Side-chain substitutions in a minibinder against a DUF1508 domain-containing protein

A glutamate on an acidic helix of the target, a DUF1508 domain-containing protein, is a meeting point for aromatic and polar side chains of a 91-residue minibinder. Every structure here, and every rise or fall in binding, is a computed prediction that no measurement has confirmed.

Target sequence: MHVFAVCYRDKDGFFQYSVDAKGRVLTCETHDAALASMCDQIDYRESLLAGEPKYKVVPKRKFGIIRSSDIVRDGIEYKIPEYEKERVRRELNTICVRKVRILG

Starting binder: GDETKLRLFRIFLPWAERQIARFKIIAEVLQLSRAQMLAELRSIVQGLRRYIRNNIEDEDIREFLVDRLVAAMAEQLNPEQAELLRQAAGE

The predicted pose of the binder on its target:
């Protein structure tokens, strides 16, 4: 019996399998379902690398009379530290679906 | 055949749409220059090509998916950004 799983390589070049919240390997009955799962996992990792925009409030004057506030950009906030980005990039660079045999 | 191409297109399309949606937000919030927008779109296209190459063996299907996904992304962009995306895809 065969199933499909989303995989990527670790720093030593070995395949690691994507797991669920309980640590079990995520498996799909069809190649298409695994590809859809892979696309979700790609999107998540790409969002980690892209980061989230930061905002700040700054004062704004109109003709020197009325003070108001503006919201302006203030860079990007990242949810992972810089040293983790290399791992995420490697995972994105090698992510794929593999056919897996289940013995039983 | 044509059914496989459409099926795979529908699988990758949501990812492509999210990339463009994220790009539009970043471009506006960070006030990206033309060169910066081009660099971001190149990164998206390079990623798309890599994910397809790593998972799709049929070259005709690969070409179809890249072409149609880029077209779908361009439909969500303003004319300047769509031009930059086409430039990025031409590389």
């Amino acid at each position: 019996m065969h199933v499909f799983a989303v995989c990527y390589r670790d720093k030593d070049g070995f395949f690691q399998y994507s797991v669920d919240a309980k640590g079990r390997v995520l498996t799909c009955e069809t190649h298409d379902a695994a590809l859809a799962s892979m696309c979700d996992q790609i999107d998540y990792r790409e969002s980690l690398l892209a980061g989230e925009p930061k905002y700040k409030v700054v004062p704004k004057r109109k003709f020197g009379i009325i003070r108001s506030s503006d919201i302006v950009r203030d860079g990007i906030e990242y949810k992972i530290p810089e040293y983790e980005k290399e791992r995420v990039r490697r995972e994105l660079n090698t992510i794929c679906v593999r056919k897996v045999r289940i013995l039983g | 055949g044509d059914e496989t191409k459409l099926r795979l297109f529908r699988i990758f399309l949501p990812w492509a749409e999210r990339q463009i949606a994220r790009f539009k937000i970043i471009a506006e919030v960070l006030q990206l220059s033309r060169a910066q927008m081009l660099a971001e779109l190149r990164s998206i296209v390079q990623g798309l090509r890599r994910y397809i190459r790593n998972n799709i063996e049929d070259e005709d299907i690969r070409e179809f998916l890249v072409d149609r996904l880029v077209a779908a992304m361009a439909e969500q962009l303003n004319p300047e950004q769509a031009e930059l995306l086409r430039q990025a895809a031409g590389e």

The binder's first helix runs along the target's Asp32, Asp43 and that glutamate, Glu46, covering nonpolar residues between them. Its second helix reaches the target's Leu92 to Val97. Each trial modifies the template, meaning the best design so far, and is compared with it.

Trial 1 puts phenylalanine in place of the binder's Asn55, which rests against the target's Leu35, Met38 and Cys96 and hydrogen-bonds to the Val97 backbone. The substitution is predicted to diminish binding sharply and is dropped. No reliable bound arrangement emerges. A phenyl ring cannot make that hydrogen bond and may be too bulky here.

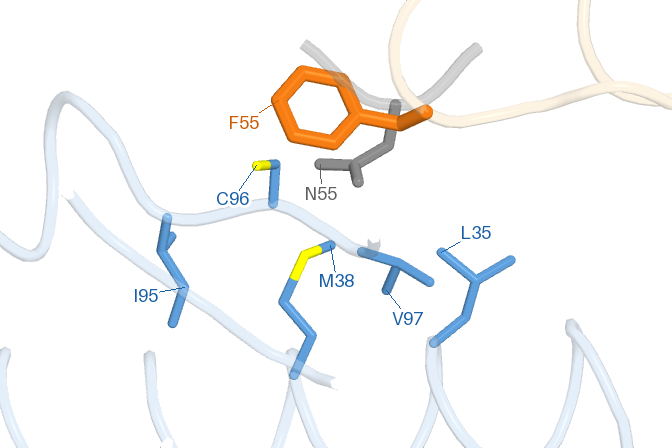
Phenylalanine (new, orange) in place of Asn55 (old, gray), with the target's Leu35, Met38, Ile95, Cys96 and Val97 in blue. Dashes in these pictures mark polar contacts in a single prediction; the discussion ignores those that don't recur across predictions.

Trial 2 puts threonine in place of Trp15 and histidine in place of Gln19, midway along the first helix. The tryptophan covers the target's Cys39, Ile42 and Asp43 and hydrogen-bonds to Glu46, while the glutamine bonds to both acids. Predicted binding is greatly diminished, so the template stands. The variant cannot be placed with confidence, and either lost surface or lost hydrogen bonds could be responsible.

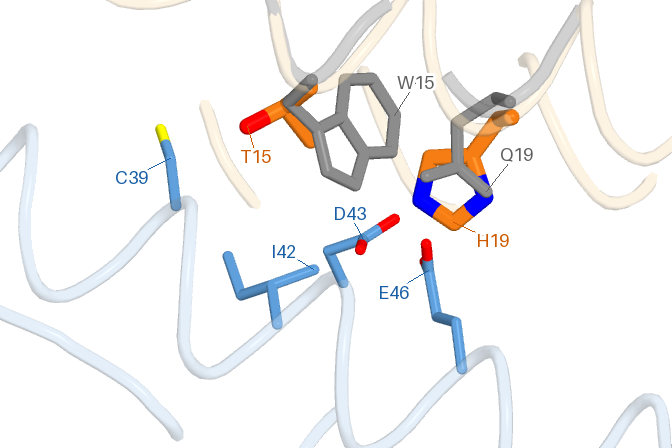
Threonine in place of Trp15 and histidine in place of Gln19, overlaid on the template's pose near target Cys39, Ile42, Asp43 and Glu46.

Trial 3 has histidine in place of Arg18 and asparagine in place of Arg22. Both arginines form salt bridges with the target's Asp43, and Arg22 also pairs with Glu46. Together the substitutions are expected to diminish binding severely, and neither is kept. The geometry is uncertain, but removing positive charge opposite an acidic surface is a plausible cause.

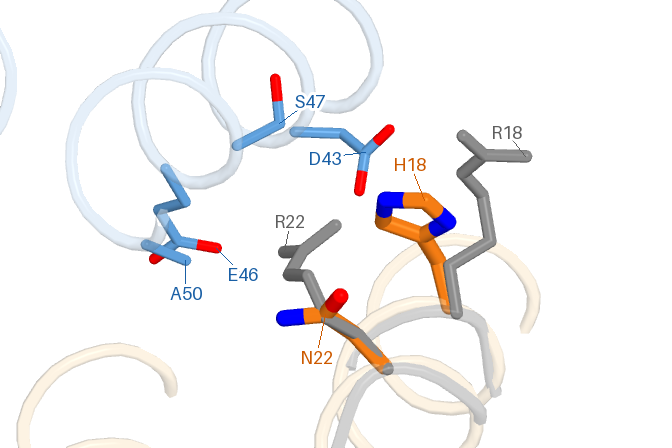
Histidine in place of Arg18 and asparagine in place of Arg22, overlaid on the template's pose near target Asp43, Glu46, Ser47 and Ala50.

Trial 4 sets methionine in place of Arg50 and glutamine in place of Tyr51, on the second helix. The arginine hydrogen-bonds to the target's Asn93; the tyrosine lies against its Ile42, Leu92 and Ile95 and bonds to Glu46. Computed binding diminishes steeply, and the pair is discarded. There is no dependable pose to inspect, though glutamine probably cannot fill the space left by the ring, and methionine lacks arginine's hydrogen-bond donors.

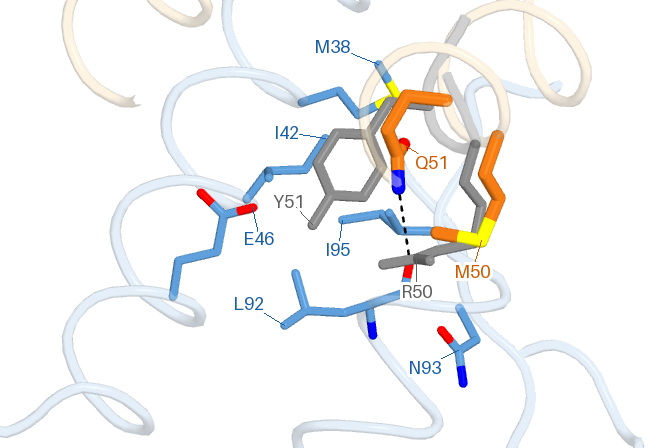
Methionine in place of Arg50 and glutamine in place of Tyr51, with target Ile42, Glu46, Leu92, Asn93 and Ile95.

Trial 5 puts glutamine in place of Leu6, a first-helix residue with no lasting contact to the target. This is predicted to boost binding greatly, and the variant becomes the template. Gln6 makes no consistent contact either, so the contacts do not explain the gain. An indirect effect on the binder's own helix is possible.

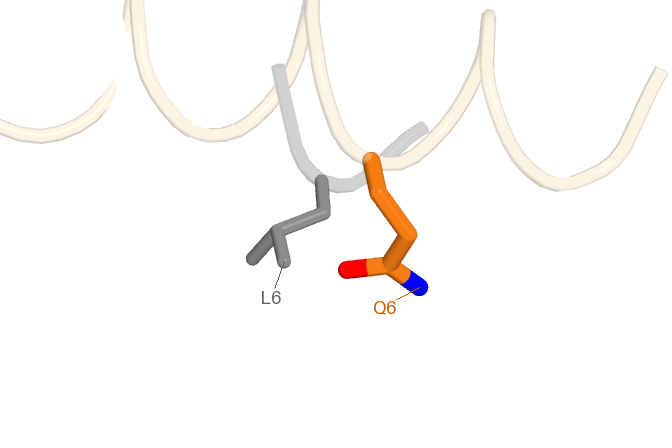
Glutamine in place of Leu6, with no target residue near enough to draw.

Trial 6 combines glycine in place of Val29, which now leans on the target's Tyr55, with glutamate in place of Arg50, the partner of the target's Asn93. Modelled binding is much diminished, and the template stays. Without a trustworthy complex, the reasons are tentative: glycine may loosen the helix, and glutamate reverses a charge at the interface.

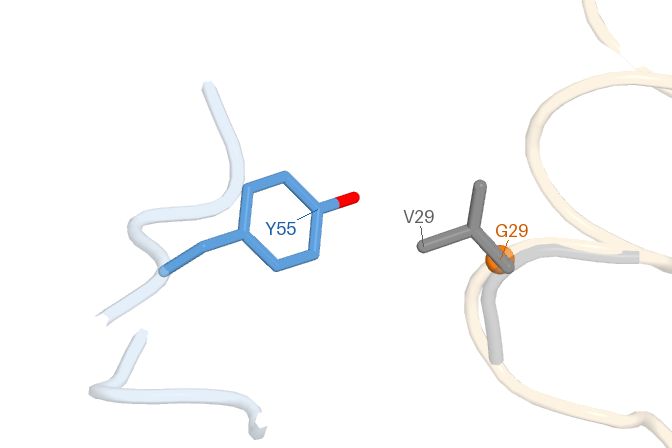
Glycine in place of Val29, overlaid on the template's pose beside target Tyr55.

Trial 7 has phenylalanine in place of Arg18 and threonine in place of Arg50. In this template, the first arginine pairs with the target's Asp40 and the second still bonds to Asn93. The prediction is for heavily diminished binding, and both substitutions are set aside. The binder's position is unresolved, but phenylalanine cannot form a salt bridge, and threonine may be too short to reach Asn93.

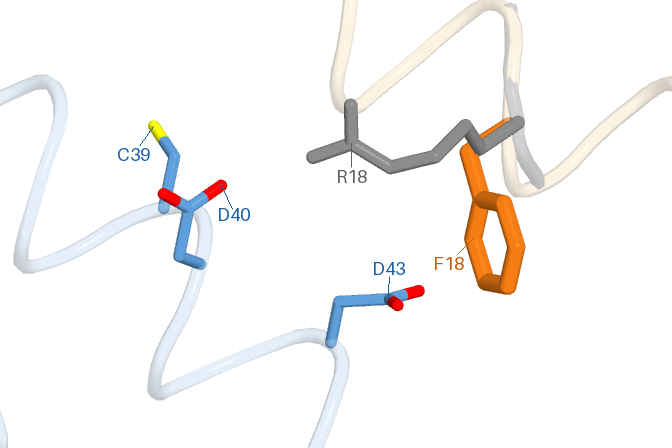
Phenylalanine in place of Arg18, overlaid on the template's pose near target Cys39, Asp40 and Asp43.

Trial 8 puts isoleucine in place of Arg7, which forms a salt bridge with the target's Asp32, and lysine in place of Asn55, which bonds to the target's Val97 backbone. The pair is predicted to diminish binding sharply and is not retained. No clear pose results. Isoleucine forfeits the charge pairing, while the long, charged lysine may fit poorly beside the target's Leu35 and Met38.

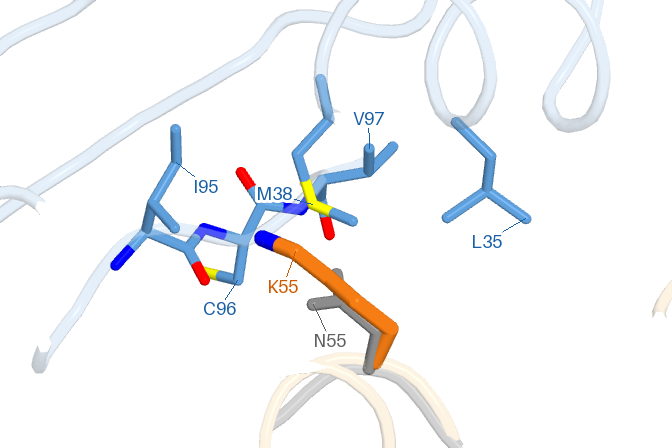
Lysine in place of Asn55, overlaid on the template's pose near target Leu35, Met38, Cys96 and Val97.

Trial 9 brings glutamate in place of Asp2, which has no regular target partner, and leucine in place of Trp15, which spans the target's Cys39, Ile42, Asp43 and Glu46. Expected binding diminishes greatly, leaving the template unchanged. The modelled complex is unreliable. Losing the tryptophan's bond to Glu46 might matter in this background, but the two substitutions cannot be separated.

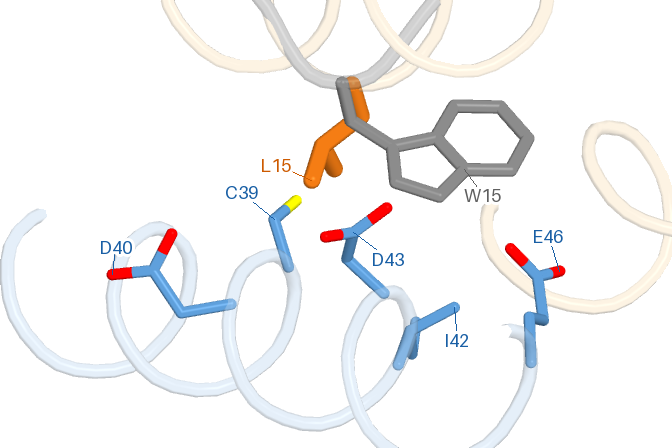
Leucine in place of Trp15, overlaid on the template's pose near target Cys39, Asp40, Ile42, Asp43 and Glu46.

Trial 10 has valine in place of Ile25, which makes no persistent contact, and alanine in place of Val29, which touches the target's Tyr55. These are predicted to boost binding, and both enter the template. Val25 grazes the target's Pro53, while Ala29 sits against that proline and hydrogen-bonds through its backbone to the target's Arg73. The binder's Ile26 also meets Pro53, and its Arg22 gains contact with Ser47 and a bond to the Asp43 backbone. Smaller side chains may let this end of the helix settle closer.

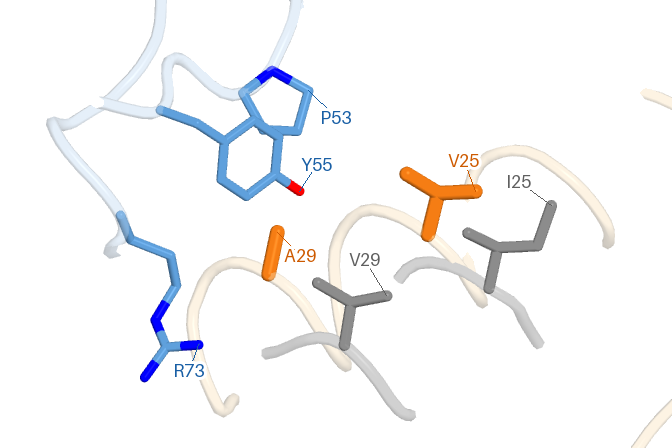
Valine in place of Ile25 and alanine in place of Val29, with target Pro53, Tyr55 and Arg73.

Trial 11 puts methionine in place of Arg7, the salt-bridge partner of the target's Asp32. Computed binding is far diminished, so arginine stays. Methionine still touches Asp32, but the salt bridge is gone, and the binder's Ile26 loses contact with Pro53. This suggests that the charge matters, beyond simply having a long side chain there.

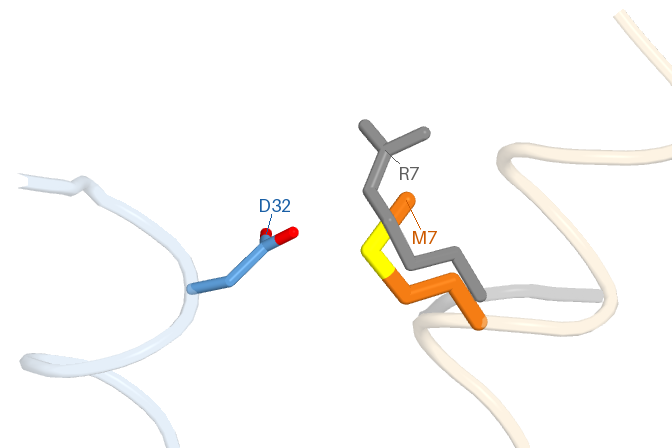
Methionine in place of Arg7, beside target Asp32.

Trial 12 pairs leucine in place of Trp15 with isoleucine in place of Val25. The tryptophan still covers the target's Cys39, Ile42 and Asp43 and bonds to Glu46, and the valine brushes Pro53. The combination boosts predicted binding and becomes the template. Leu15 keeps the tryptophan's partners except Glu46, and Ile25 has no stable contact. The binder's Gln19 now rests on Glu46 without a hydrogen bond, Arg22 loses its bond to the Asp43 backbone, and Tyr51 leaves the target's Ile95. These shifts do not readily explain the gain. Since leucine also appears in trial 9, its effect may depend on the surrounding sequence, perhaps on Ala29.

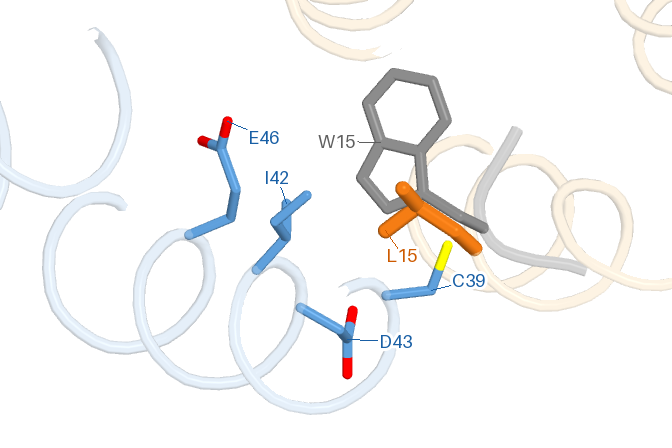
Leucine in place of Trp15, with target Cys39, Ile42, Asp43 and Glu46.

Trial 13 puts serine in place of Ile11 and lysine in place of Tyr51. The isoleucine nestles against the target's Asp32, Leu35 and Ala36, while the tyrosine contacts Ile42 and Leu92 and bonds to Glu46. Binding is expected to diminish severely, and neither substitution is kept. No convincing arrangement is found; both changes probably strip useful nonpolar packing from the interface.

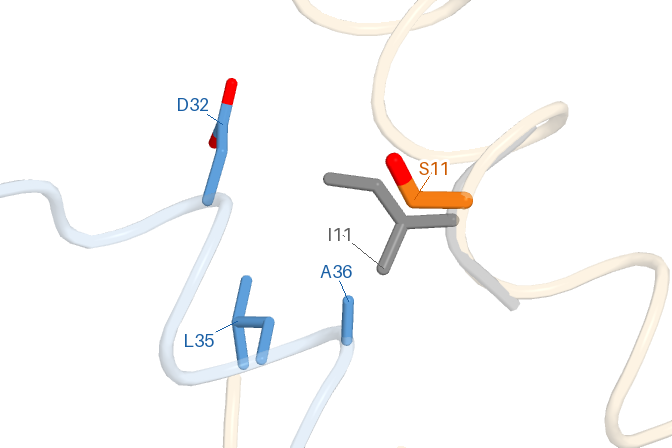
Serine in place of Ile11, overlaid on the template's pose near target Asp32, Leu35 and Ala36.

Trial 14 has glutamine in place of Arg7, which remains paired with the target's Asp32. This alone greatly diminishes predicted binding, and the template holds. Its contacts cannot be read reliably. Glutamine is polar but, like methionine, uncharged, which again points to the salt bridge.

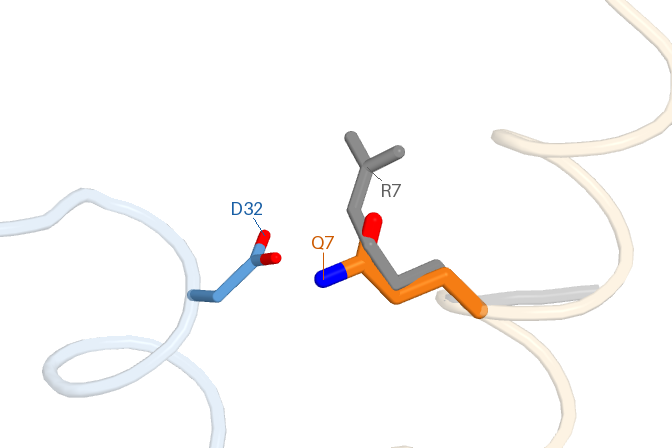
Glutamine in place of Arg7, overlaid on the template's pose beside target Asp32.

Trial 15 sets tryptophan in place of Leu15, which lies on the target's Cys39, Ile42 and Asp43, and arginine in place of Asn54, which bonds to the target's Asn93 backbone. Modelled binding diminishes sharply, and the pair is dropped. Trp15 regains its bond to Glu46 but misses Cys39, and Arg54 keeps the backbone bond. Meanwhile the binder's Gln19 no longer rests on Glu46, and Arg50 loses its bond to Asn93. Either larger residue may be displacing a neighbour.

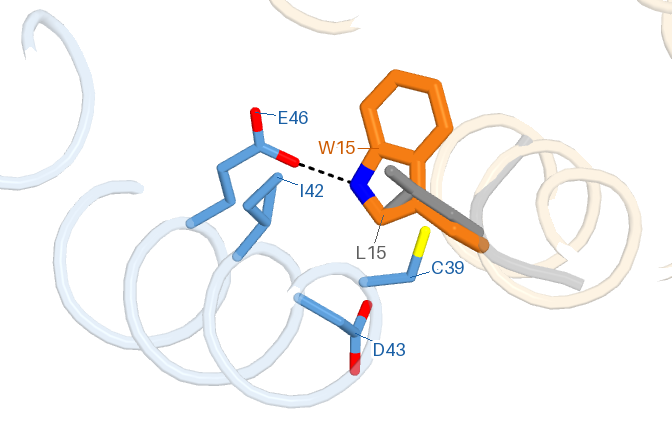
Tryptophan in place of Leu15, with target Cys39, Ile42, Asp43 and Glu46.

Trial 16 puts methionine in place of Gln19 and tryptophan in place of Asn55. The glutamine bonds to the target's Asp43 and touches Glu46; the asparagine bonds to the Val97 backbone amid Leu35, Met38 and Cys96. The substitutions are predicted to diminish binding greatly and are not adopted. The pose is indeterminate, but both hydrogen bonds are probably lost, and tryptophan may crowd the site.

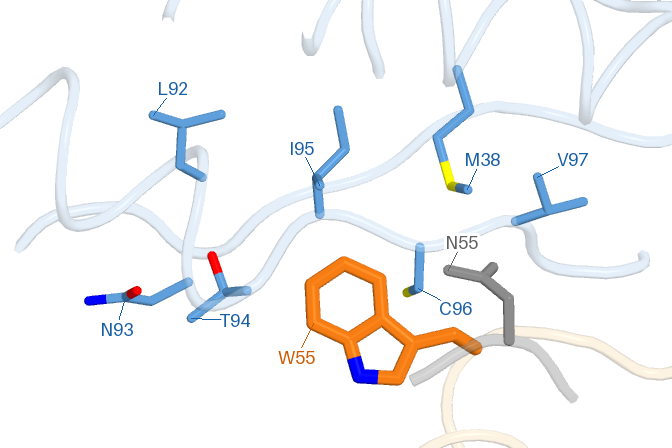
Tryptophan in place of Asn55, with target Met38 and Leu92 through Val97.

The best design overall comes from trial 12, with predicted binding far above that of the start. It carries glutamine in place of Leu6, leucine in place of Trp15 and alanine in place of Val29.

Final binder: GDETKQRLFRIFLPLAERQIARFKIIAEALQLSRAQMLAELRSIVQGLRRYIRNNIEDEDIREFLVDRLVAAMAEQLNPEQAELLRQAAGE

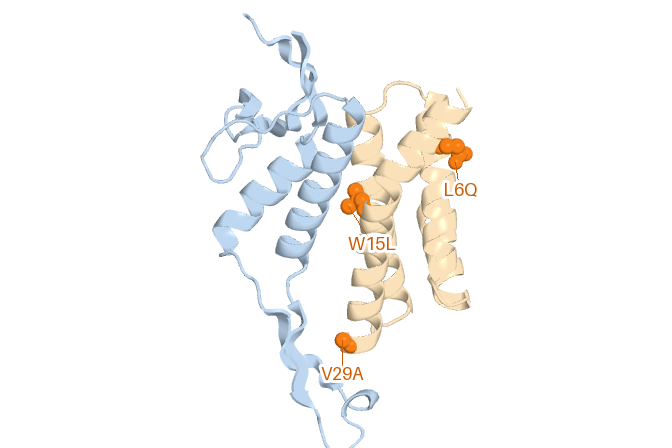
The final complex, with the target pale blue, the binder pale orange and side chains that differ from the start as orange spheres.

Against this target, the predictions favor a first helix that combines positive charge with a nonpolar strip. The binder's Arg7, facing Asp32, has the clearest support, from single substitutions. Arg18 and Arg22 meet the target's Asp40 and Asp43, and Gln19 adds a hydrogen bond, though their evidence comes only from paired changes. The binder's Ile11, Leu15 and untested Phe12 cover the nonpolar surface between the target's Leu35 and Ile42. Alanine appears to suit binder position 29, and glutamine is favored over leucine at position 6 for reasons the contacts leave open.

On the second helix, the predictions favor keeping Tyr51 against the target's Ile42, Leu92 and Glu46, Arg50 and Asn54 bonded to its Asn93, and the compact Asn55 bonded to its Val97 backbone. They argue against removing the interface arginines, making positions 11 and 51 more polar together, or putting a bulky side chain at position 55.